The binder covers a stretch of helix and loop on a bacterial DNA-binding helix-turn-helix (HTH) domain protein, where hydrophobic side chains lie beside acidic and basic ones. It is an antibody Fv. Every structure and outcome here is a computed prediction, and none comes from an experiment.

Target: MNAGFETLIDHLVQGGFFLEEAVEILEKGMIERVLRRAEGNQSEAAKGLGIHRNTLLRKMVEYGIDGKRPRSKPVGKAGSSGKASDVPVRSRRRA

Starting design: VH: EVQLQESGPGLVKPSETLSLTCTVSGFSVSKYGVSWVRQPPGKGLEWLGVMTQFGFPYYNSVFKSRLTISKDNSKNQVSLKLSSVTAADTAVYYCARRSKKGLGLAYWGQGTLVTVSS VL: DIVLTQSPDSLAVSLGERATINCRASESLDFYGFDLLHWFQQKPGQPPKLLIYRASTRASGIPDRFSGSGSRTDFTLTISSLQAEDVAVYYCHQTYDYPWTFGGGTKVEIK

In silico complex, binder last:
Amino acid sequence: MNAGFETLIDHLVQGGFFLEEAVEILEKGMIERVLRRAEGNQSEAAKGLGIHRNTLLRKMVEYGIDGKRPRSKPVGKAGSSGKASDVPVRSRRRA
Amino acid sequence: EVQLQESGPGLVKPSETLSLTCTVSGFSVSKYGVSWVRQPPGKGLEWLGVMTQFGFPYYNSVFKSRLTISKDNSKNQVSLKLSSVTAADTAVYYCARRSKKGLGLAYWGQGTLVTVSS
Amino acid sequence: DIVLTQSPDSLAVSLGERATINCRASESLDFYGFDLLHWFQQKPGQPPKLLIYRASTRASGIPDRFSGSGSRTDFTLTISSLQAEDVAVYYCHQTYDYPWTFGGGTKVEIK
């Protein structure tokens, strides 16, 4: 089991999150990441999430997620791009 | 409706234990956590701790384990005890509950002034 | 402990003008896409009143002249058109990690 996942669960329980709030965090996080990879393409993002596009749109409104597609622009290429998806540090160790 | 009410002695002698009770209605302490927050006269808000809905207390470490928060589900009450008080513990004491959505403290009691004095 | 630093300590604003209050956190309050930063209004002799939760969502019954913005470590409370009843002390508050600290407060007055 990933130690970062255990830390997330502990933080949710200690912080007094309701179960539905914990689900919201997971859903919002997945939606944001898949939308980013799809460069804002909602149909592609919905396909990648395994949900209908209309479901994605409802959740985006519910979670306050901006559906605006990012502009095409030169990407700063870096060998460290793999650090974009960090392993969660212990919940209080900070960023 | 959601209500919280603090009760307890308004005057406590130095070195004794300050003891307060938060009685709530409109919700169950088994479903929502209750926080204690205090405010010394003319100063800002200090978070003291929380009793979570799961029965786990979490405390502000500044109070050096002088602080105990407990609850009684059957009476729908959360209690605060602060031992070995000094004049620095004179404050208005509030209990508060989070909103139904988000973790913001949306519901507060009216507060009770506790004065530590001979 | 997470330190919340509010600025300014006090602010005098003419009626109908914009009031802007800043809160800076000593570490990021971003919890998996949710900024766990909240704003309160407190008038003399009253308990604090929740205005904004999760950085930008207005609490129930709060007029739309109150808005919150910012993320991670830098947050702003804006009163777009100050009213007489908005004279109060404003606090930011974080629930990212224990202890759930408050900012030092910002006193808003009518100029």

Heavy- and light-chain residues carry the prefixes H: and L:, and target residues carry none. Numbering is sequential along each chain. Each variant is built on and compared with the reference, the best design so far.

## Variant 1: Salt bridges and a ring

H:arginine 98 to lysine alters a residue that pairs with Glu21, rests on Phe18 and hydrogen-bonds to the Gly16 backbone. L:phenylalanine 31 to tyrosine adds a hydroxyl among Leu8, His11, Leu12, Phe17 and Ile25, while L:arginine 54 to asparagine removes Glu24's partner.

The result is a large predicted loss, with no reliable pose. A buried hydroxyl or either disturbed salt bridge could be responsible.

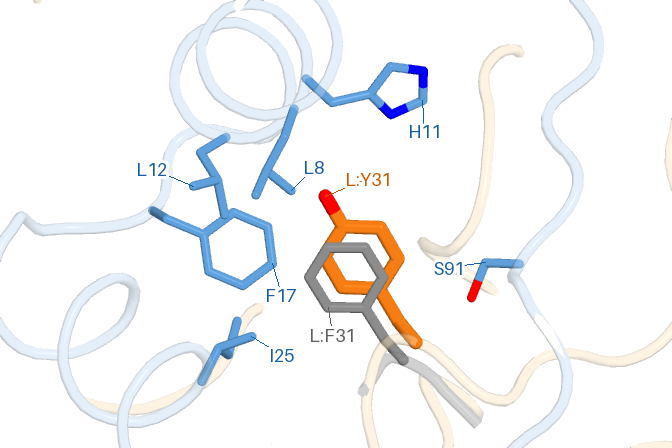
L:phenylalanine 31 to tyrosine near Leu8, His11, Leu12, Phe17 and Ile25, with the old side chain gray, the new orange and target residues blue. Only one of the repeated predictions is pictured each time, with dashes for its possible hydrogen bonds; the text follows the consensus of the predictions, so the two can differ.

## Variant 2: Aliphatic side chains

L:tyrosine 32 to isoleucine replaces a ring lying against Leu8 and Ile25, and L:aspartate 97 to leucine removes a salt bridge with Arg92.

Predicted affinity is lower. The complex is too uncertain to interpret, though losing the ring's reach or the charge pair might explain it.

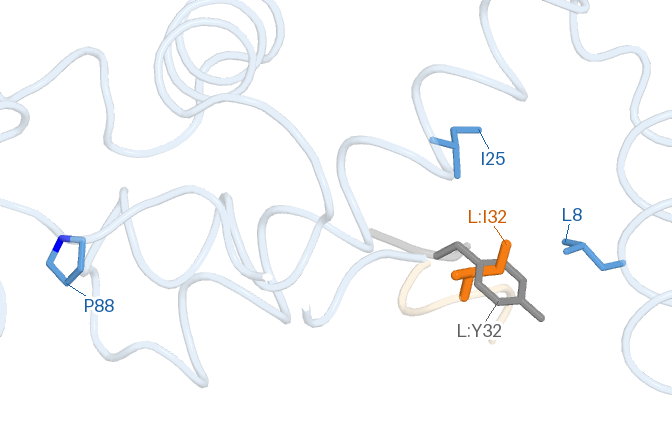
L:tyrosine 32 to isoleucine beside Leu8 and Ile25.

## Variant 3: Trimming side chains

H:tyrosine 58 to phenylalanine comes with H:lysine 100 to serine and L:phenylalanine 34 to leucine. The old residues respectively contact Gln14, graze Phe18 and Glu21, and cover Glu24, Ile25 and Lys28.

The combination is predicted to be harmless, and the reference stays. In a shifted pose, H:Phe58 still meets Gln14, H:Ser100 remains peripheral and L:Leu34 keeps only Ile25. The trimmed atoms may contribute little here.

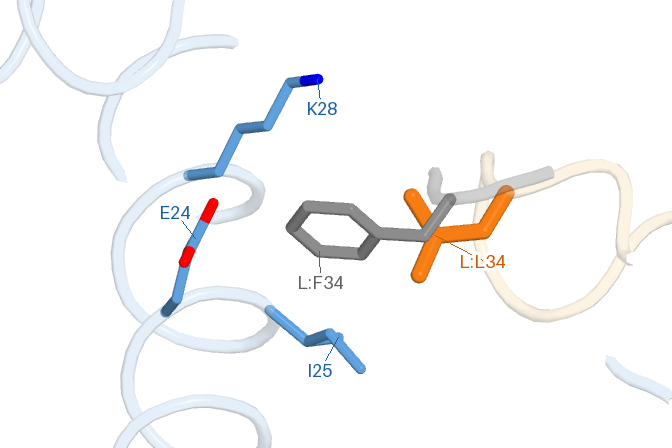
L:phenylalanine 34 to leucine near Glu24, Ile25 and Lys28.

## Variant 4: An amide in CDR-H3

H:tyrosine 58 to phenylalanine, at Gln14, is now paired with H:leucine 103 to glutamine, at Phe17.

The predicted effect is neutral, so neither is kept. Both contacts survive and H:Gln103 adds a hydrogen bond to Glu21, but the pose shifts and the L:Tyr96 backbone loses its bond to His11. These may cancel out.

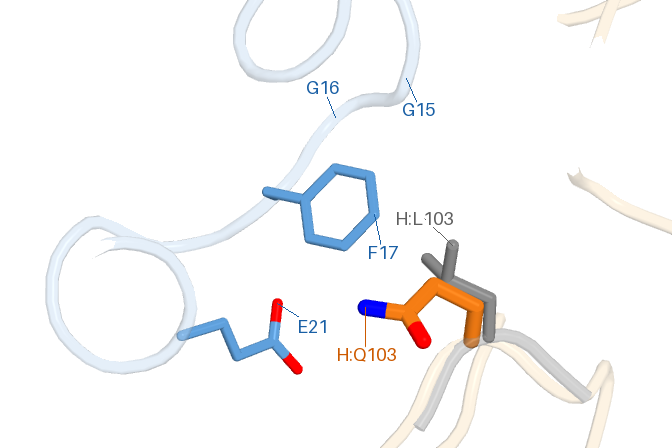
H:leucine 103 to glutamine near Phe17 and Glu21.

## Variant 5: Charges in the first loops

H:lysine 31 to glutamate reverses a charge at the fringe of Phe18. L:tyrosine 32 to lysine puts a charge by Leu8 and Ile25, and L:phenylalanine 34 to leucine shrinks the contact with Glu24, Ile25 and Lys28.

This set is expected to reduce affinity. No dependable pose emerges, but lysine on a hydrophobic patch is a plausible culprit.

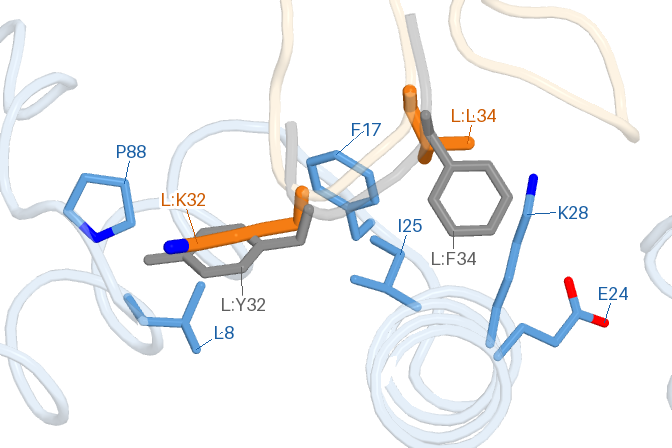
L:tyrosine 32 to lysine and L:phenylalanine 34 to leucine near Leu8, Glu24, Ile25 and Lys28.

## Variant 6: Leucine against Phe18

The only change is H:tyrosine 32 to leucine, where the ring rests on Phe18.

It is predicted to be harmful, and the binder's placement becomes unclear. Leucine is still hydrophobic, so the flat aromatic shape may be what matters.

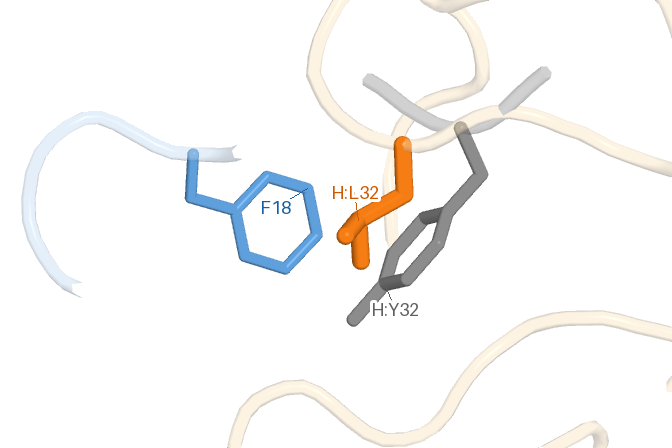
H:tyrosine 32 to leucine beside Phe18.

## Variant 7: Both third loops

H:lysine 100 to serine, on the edge of Phe18 and Glu21, joins H:leucine 103 to glutamine, at Phe17. L:tyrosine 96 to aspartate alters a residue whose backbone bonds to His11.

This gives a predicted gain and a new reference. H:Ser100 just brushes Phe18, H:Gln103 stays on Phe17 and L:Asp96 has no lasting contact. As the pose shifts, L:Phe31 leaves Leu8, while L:Tyr32 both packs against His11 and hydrogen-bonds to it. That rearrangement may supply the benefit, though no single change can be credited.

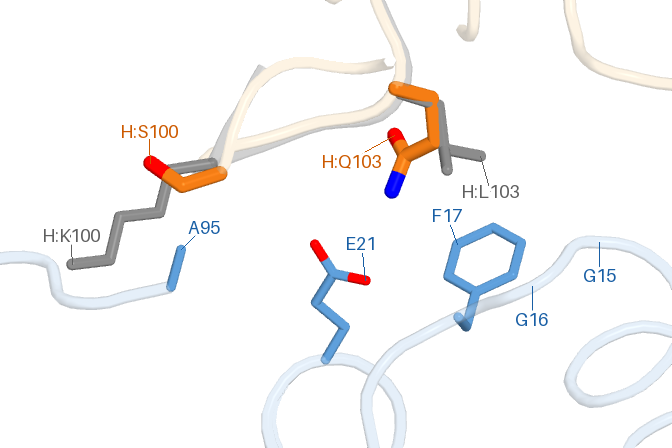
H:leucine 103 to glutamine and H:lysine 100 to serine near Phe17 and Glu21.

## Variant 8: Leucine against Ile25

L:phenylalanine 34 to leucine is tried alone. In this reference the ring touches Ile25 and Lys28.

Predicted affinity is higher, and the change is carried forward. L:Leu34 contacts only Ile25, and the pose moves so that L:Asp97 meets Arg92. The smaller residue may let the loop settle better in this background, although the same change brought no net benefit in earlier combinations.

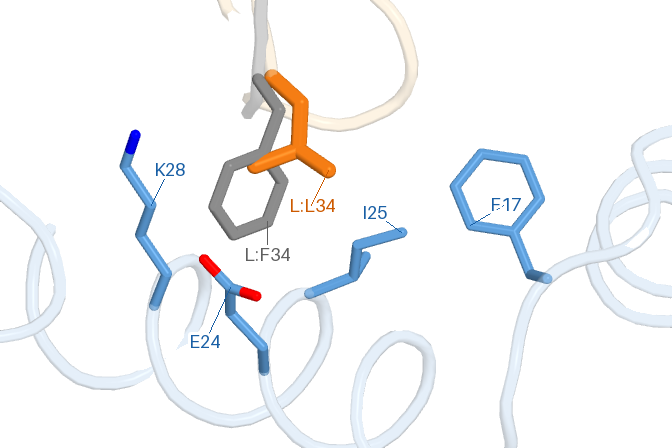
L:phenylalanine 34 to leucine near Ile25 and Lys28, with the old binder overlaid on the new pose.

## Variant 9: Tryptophan against Phe18

H:tyrosine 32 to tryptophan enlarges the ring that contacts Phe18.

The predicted effect is strongly negative, and no credible pose remains. Since leucine also loses here, the site seems to need tyrosine's particular size and shape, or perhaps its hydroxyl.

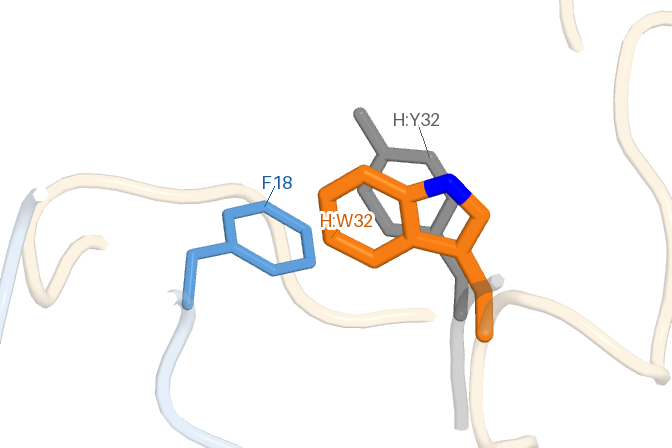
H:tyrosine 32 to tryptophan beside Phe18, overlaid on the earlier pose.

## Variant 10: A shorter hydroxyl

L:tyrosine 32 to threonine replaces a residue that spans Leu8, His11 and Ile25 and hydrogen-bonds to His11.

A large predicted loss follows, with the complex unresolved. Threonine has a hydroxyl but is probably too short to cover the patch or reach the histidine.

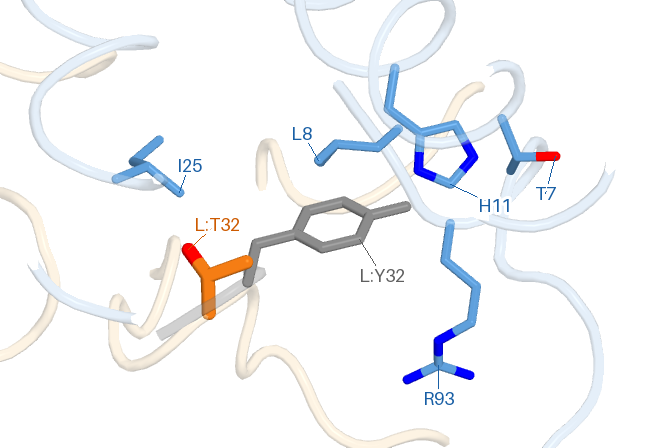
L:tyrosine 32 to threonine near Leu8, His11 and Ile25.

## Variant 11: A reversion and a charge swap

L:leucine 34 to phenylalanine restores the ring at Ile25. L:arginine 54 to glutamate reverses a charge that currently pairs with Glu21 and Glu24.

The pair is predicted to be harmful. L:Phe34 touches Glu24, Ile25 and Arg92, while L:Glu54 merely grazes Arg92. The shifted pose also separates H:Gln53 from Gly16, H:Gln103 from Glu21 and L:Asp97 from Arg92. Repulsion between acids likely contributes, as may undoing the leucine.

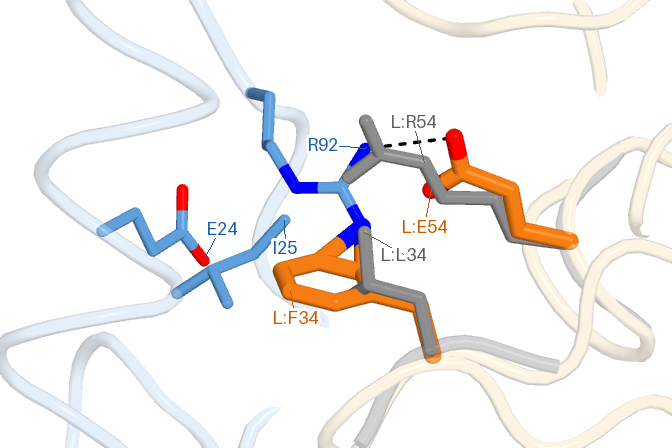
L:leucine 34 to phenylalanine and L:arginine 54 to glutamate near Glu24, Ile25 and Arg92, with the old binder overlaid on the new pose.

## Variant 12: Branched side chains

H:glycine 102 to leucine adds bulk where the loop skims Glu21, and L:leucine 34 to isoleucine moves the branch point next to Ile25.

Predicted affinity is much lower, with no trustworthy pose. The glycine may provide clearance or a backbone conformation that leucine cannot, but the isoleucine could also be at fault.

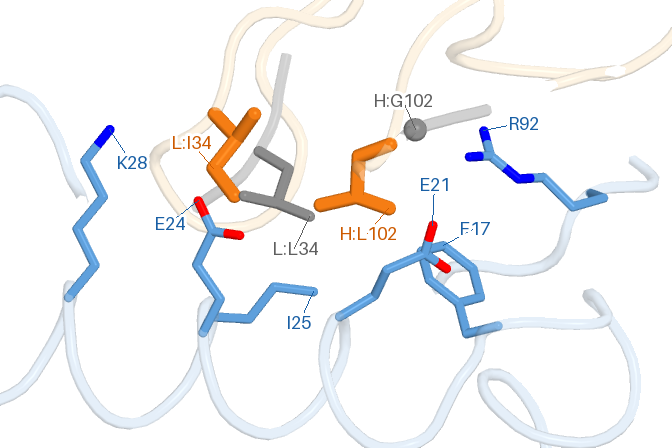
L:leucine 34 to isoleucine and H:glycine 102 to leucine near Glu21, Glu24 and Ile25.

## Variant 13: Across three loops

H:glycine 102 to asparagine sits near Glu21. L:tyrosine 32 to isoleucine removes the ring from Leu8, His11 and Ile25, and L:aspartate 97 to lysine flips the charge facing Arg92.

Together they are expected to reduce affinity sharply. In a different pose, L:Ile32 keeps Leu8 and Ile25 but loses His11, while H:Asn102 and L:Lys97 only graze Glu21 and His11, respectively. This suggests hydrophobic contact alone cannot replace the tyrosine, though the other changes cloud the comparison.

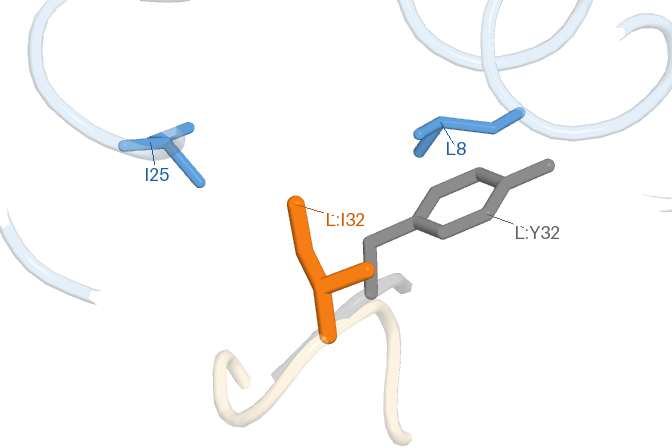
L:tyrosine 32 to isoleucine near Leu8 and Ile25, with the old binder overlaid on the new pose.

## Variant 14: The rim

H:phenylalanine 56 to leucine alters a residue in faint contact with Val13. L:serine 28 to threonine alters one whose backbone bonds to Arg90.

The predicted effect is positive, and this becomes the reference. Neither new residue touches the target consistently, and L:Asp97 lets go of Arg92. The contacts do not explain the gain.

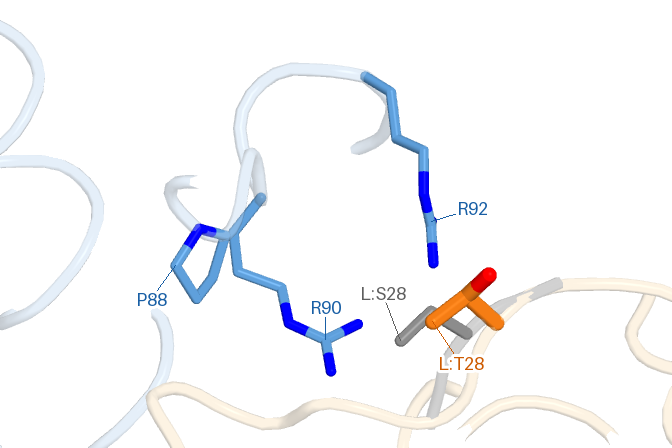
L:serine 28 to threonine near Pro88, Arg90 and Arg92.

## Variant 15: Polar residues in CDR-L1

L:phenylalanine 31 to aspartate puts an acid among His11, Leu12, Phe17 and Ile25, and L:leucine 34 to glutamine puts an amide at Ile25.

The predicted loss is large and the pose uncertain. Polar groups probably give up water here without finding good partners.

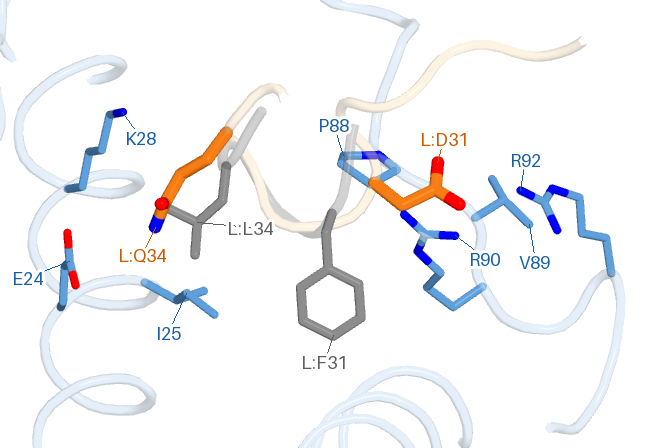
L:phenylalanine 31 to aspartate and L:leucine 34 to glutamine near Glu24, Ile25 and Lys28, overlaid on the earlier pose.

## Variant 16: Around Phe17

H:phenylalanine 54 to tyrosine adds a hydroxyl near Val13. H:glutamine 103 to proline replaces a contact with Phe17 and Glu21, and L:phenylalanine 31 to methionine removes the ring from His11, Leu12, Phe17 and Ile25.

The set is predicted to be very harmful. H:Tyr54 keeps Val13, reaches Gly16 and bonds to the Phe17 backbone, but H:Pro103 disengages and L:Met31 retains only His11. The pose shifts, bringing L:Tyr32 onto Leu12 and Phe17 and breaking the salt bridge between L:Arg54 and Glu24. The new contacts apparently cannot offset those lost.

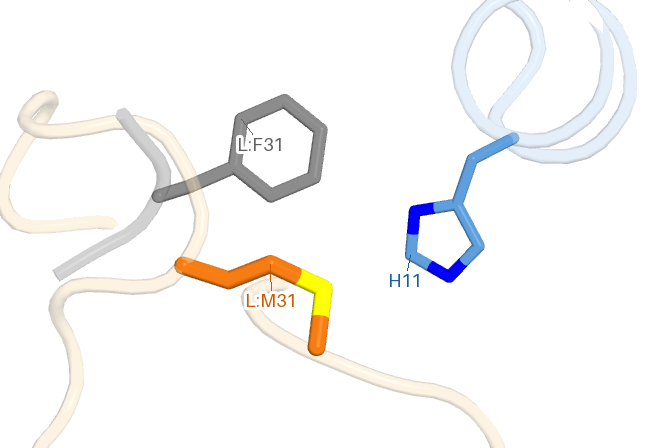
L:phenylalanine 31 to methionine beside His11, with the old binder overlaid on the new pose.

## Variant 17: Three tyrosines

H:tyrosine 58 to phenylalanine and L:tyrosine 98 to arginine both affect contacts with Gln14, whose backbone the latter tyrosine also bonds to. L:tyrosine 32 to arginine replaces the ring touching Leu8, His11, Ile25 and Arg90.

Predicted affinity is far lower, and no convincing pose forms. H:Phe58 appeared in two neutral variants, so the arginines are likelier causes, particularly L:Arg32, which would face hydrophobic residues and another arginine.

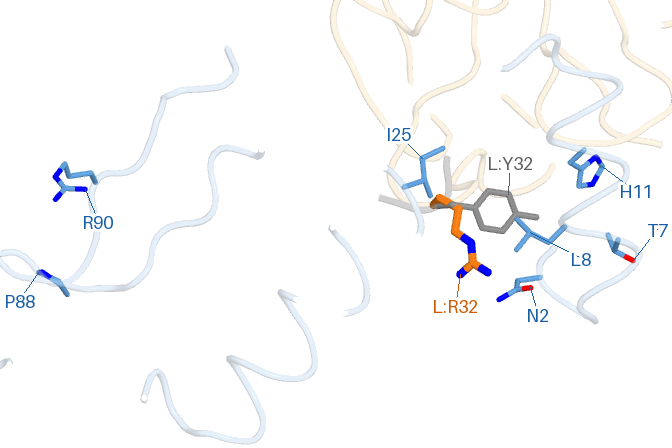
L:tyrosine 32 to arginine near Leu8, His11, Ile25 and Arg90.

## Variant 18: Revisiting CDR-H3

H:glutamine 103 to leucine restores the starting residue. The glutamine lies against Phe17 and hydrogen-bonds to Glu21.

The reversion gives a predicted loss. Leucine keeps Phe17 but cannot bond to Glu21, which suggests that the amide is valuable in this background, even though it came with no net gain in variant 4.

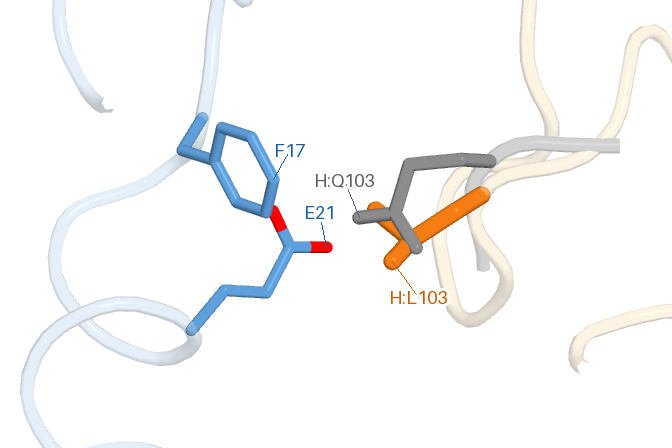
H:glutamine 103 to leucine near Phe17 and Glu21.

## What the predictions favor

The best design is variant 14, carrying H:Leu56, H:Ser100, H:Gln103, L:Thr28, L:Leu34 and L:Asp96. Its predicted affinity is much higher than the starting design's, although its modelled interface is only moderately certain.

Final design: VH: EVQLQESGPGLVKPSETLSLTCTVSGFSVSKYGVSWVRQPPGKGLEWLGVMTQFGLPYYNSVFKSRLTISKDNSKNQVSLKLSSVTAADTAVYYCARRSSKGQGLAYWGQGTLVTVSS VL: DIVLTQSPDSLAVSLGERATINCRASETLDFYGLDLLHWFQQKPGQPPKLLIYRASTRASGIPDRFSGSGSRTDFTLTISSLQAEDVAVYYCHQTDDYPWTFGGGTKVEIK

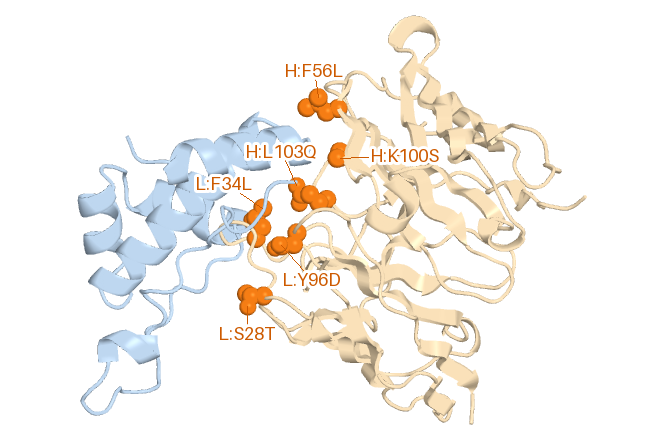
The final complex, with the target pale blue, the binder pale orange and side chains that differ from the start as orange spheres.

The predictions favor well-fitted aromatic rings. The clearest cases are H:Tyr32 on Phe18 and L:Tyr32 across Leu8, His11 and Ile25, where isolated replacements lose. L:Phe31 fills the space by Leu12 and Phe17, though it was only changed in combinations. H:Phe54 covers Val13, and H:Tyr58 and L:Tyr98 cover Gln14. Beside Ile25, the compact L:Leu34 is preferred to phenylalanine.

Along the acidic edge, the models favor positive charges and hydrogen-bond donors: H:Arg98 at Glu21, L:Arg54 at Glu24, and H:Gln103, which rests on Phe17 while bonding to Glu21. They argue against resizing the two position-32 tyrosines and, less directly, against charges on the hydrophobic patch, an acid facing the glutamates, or a side chain in place of H:Gly102.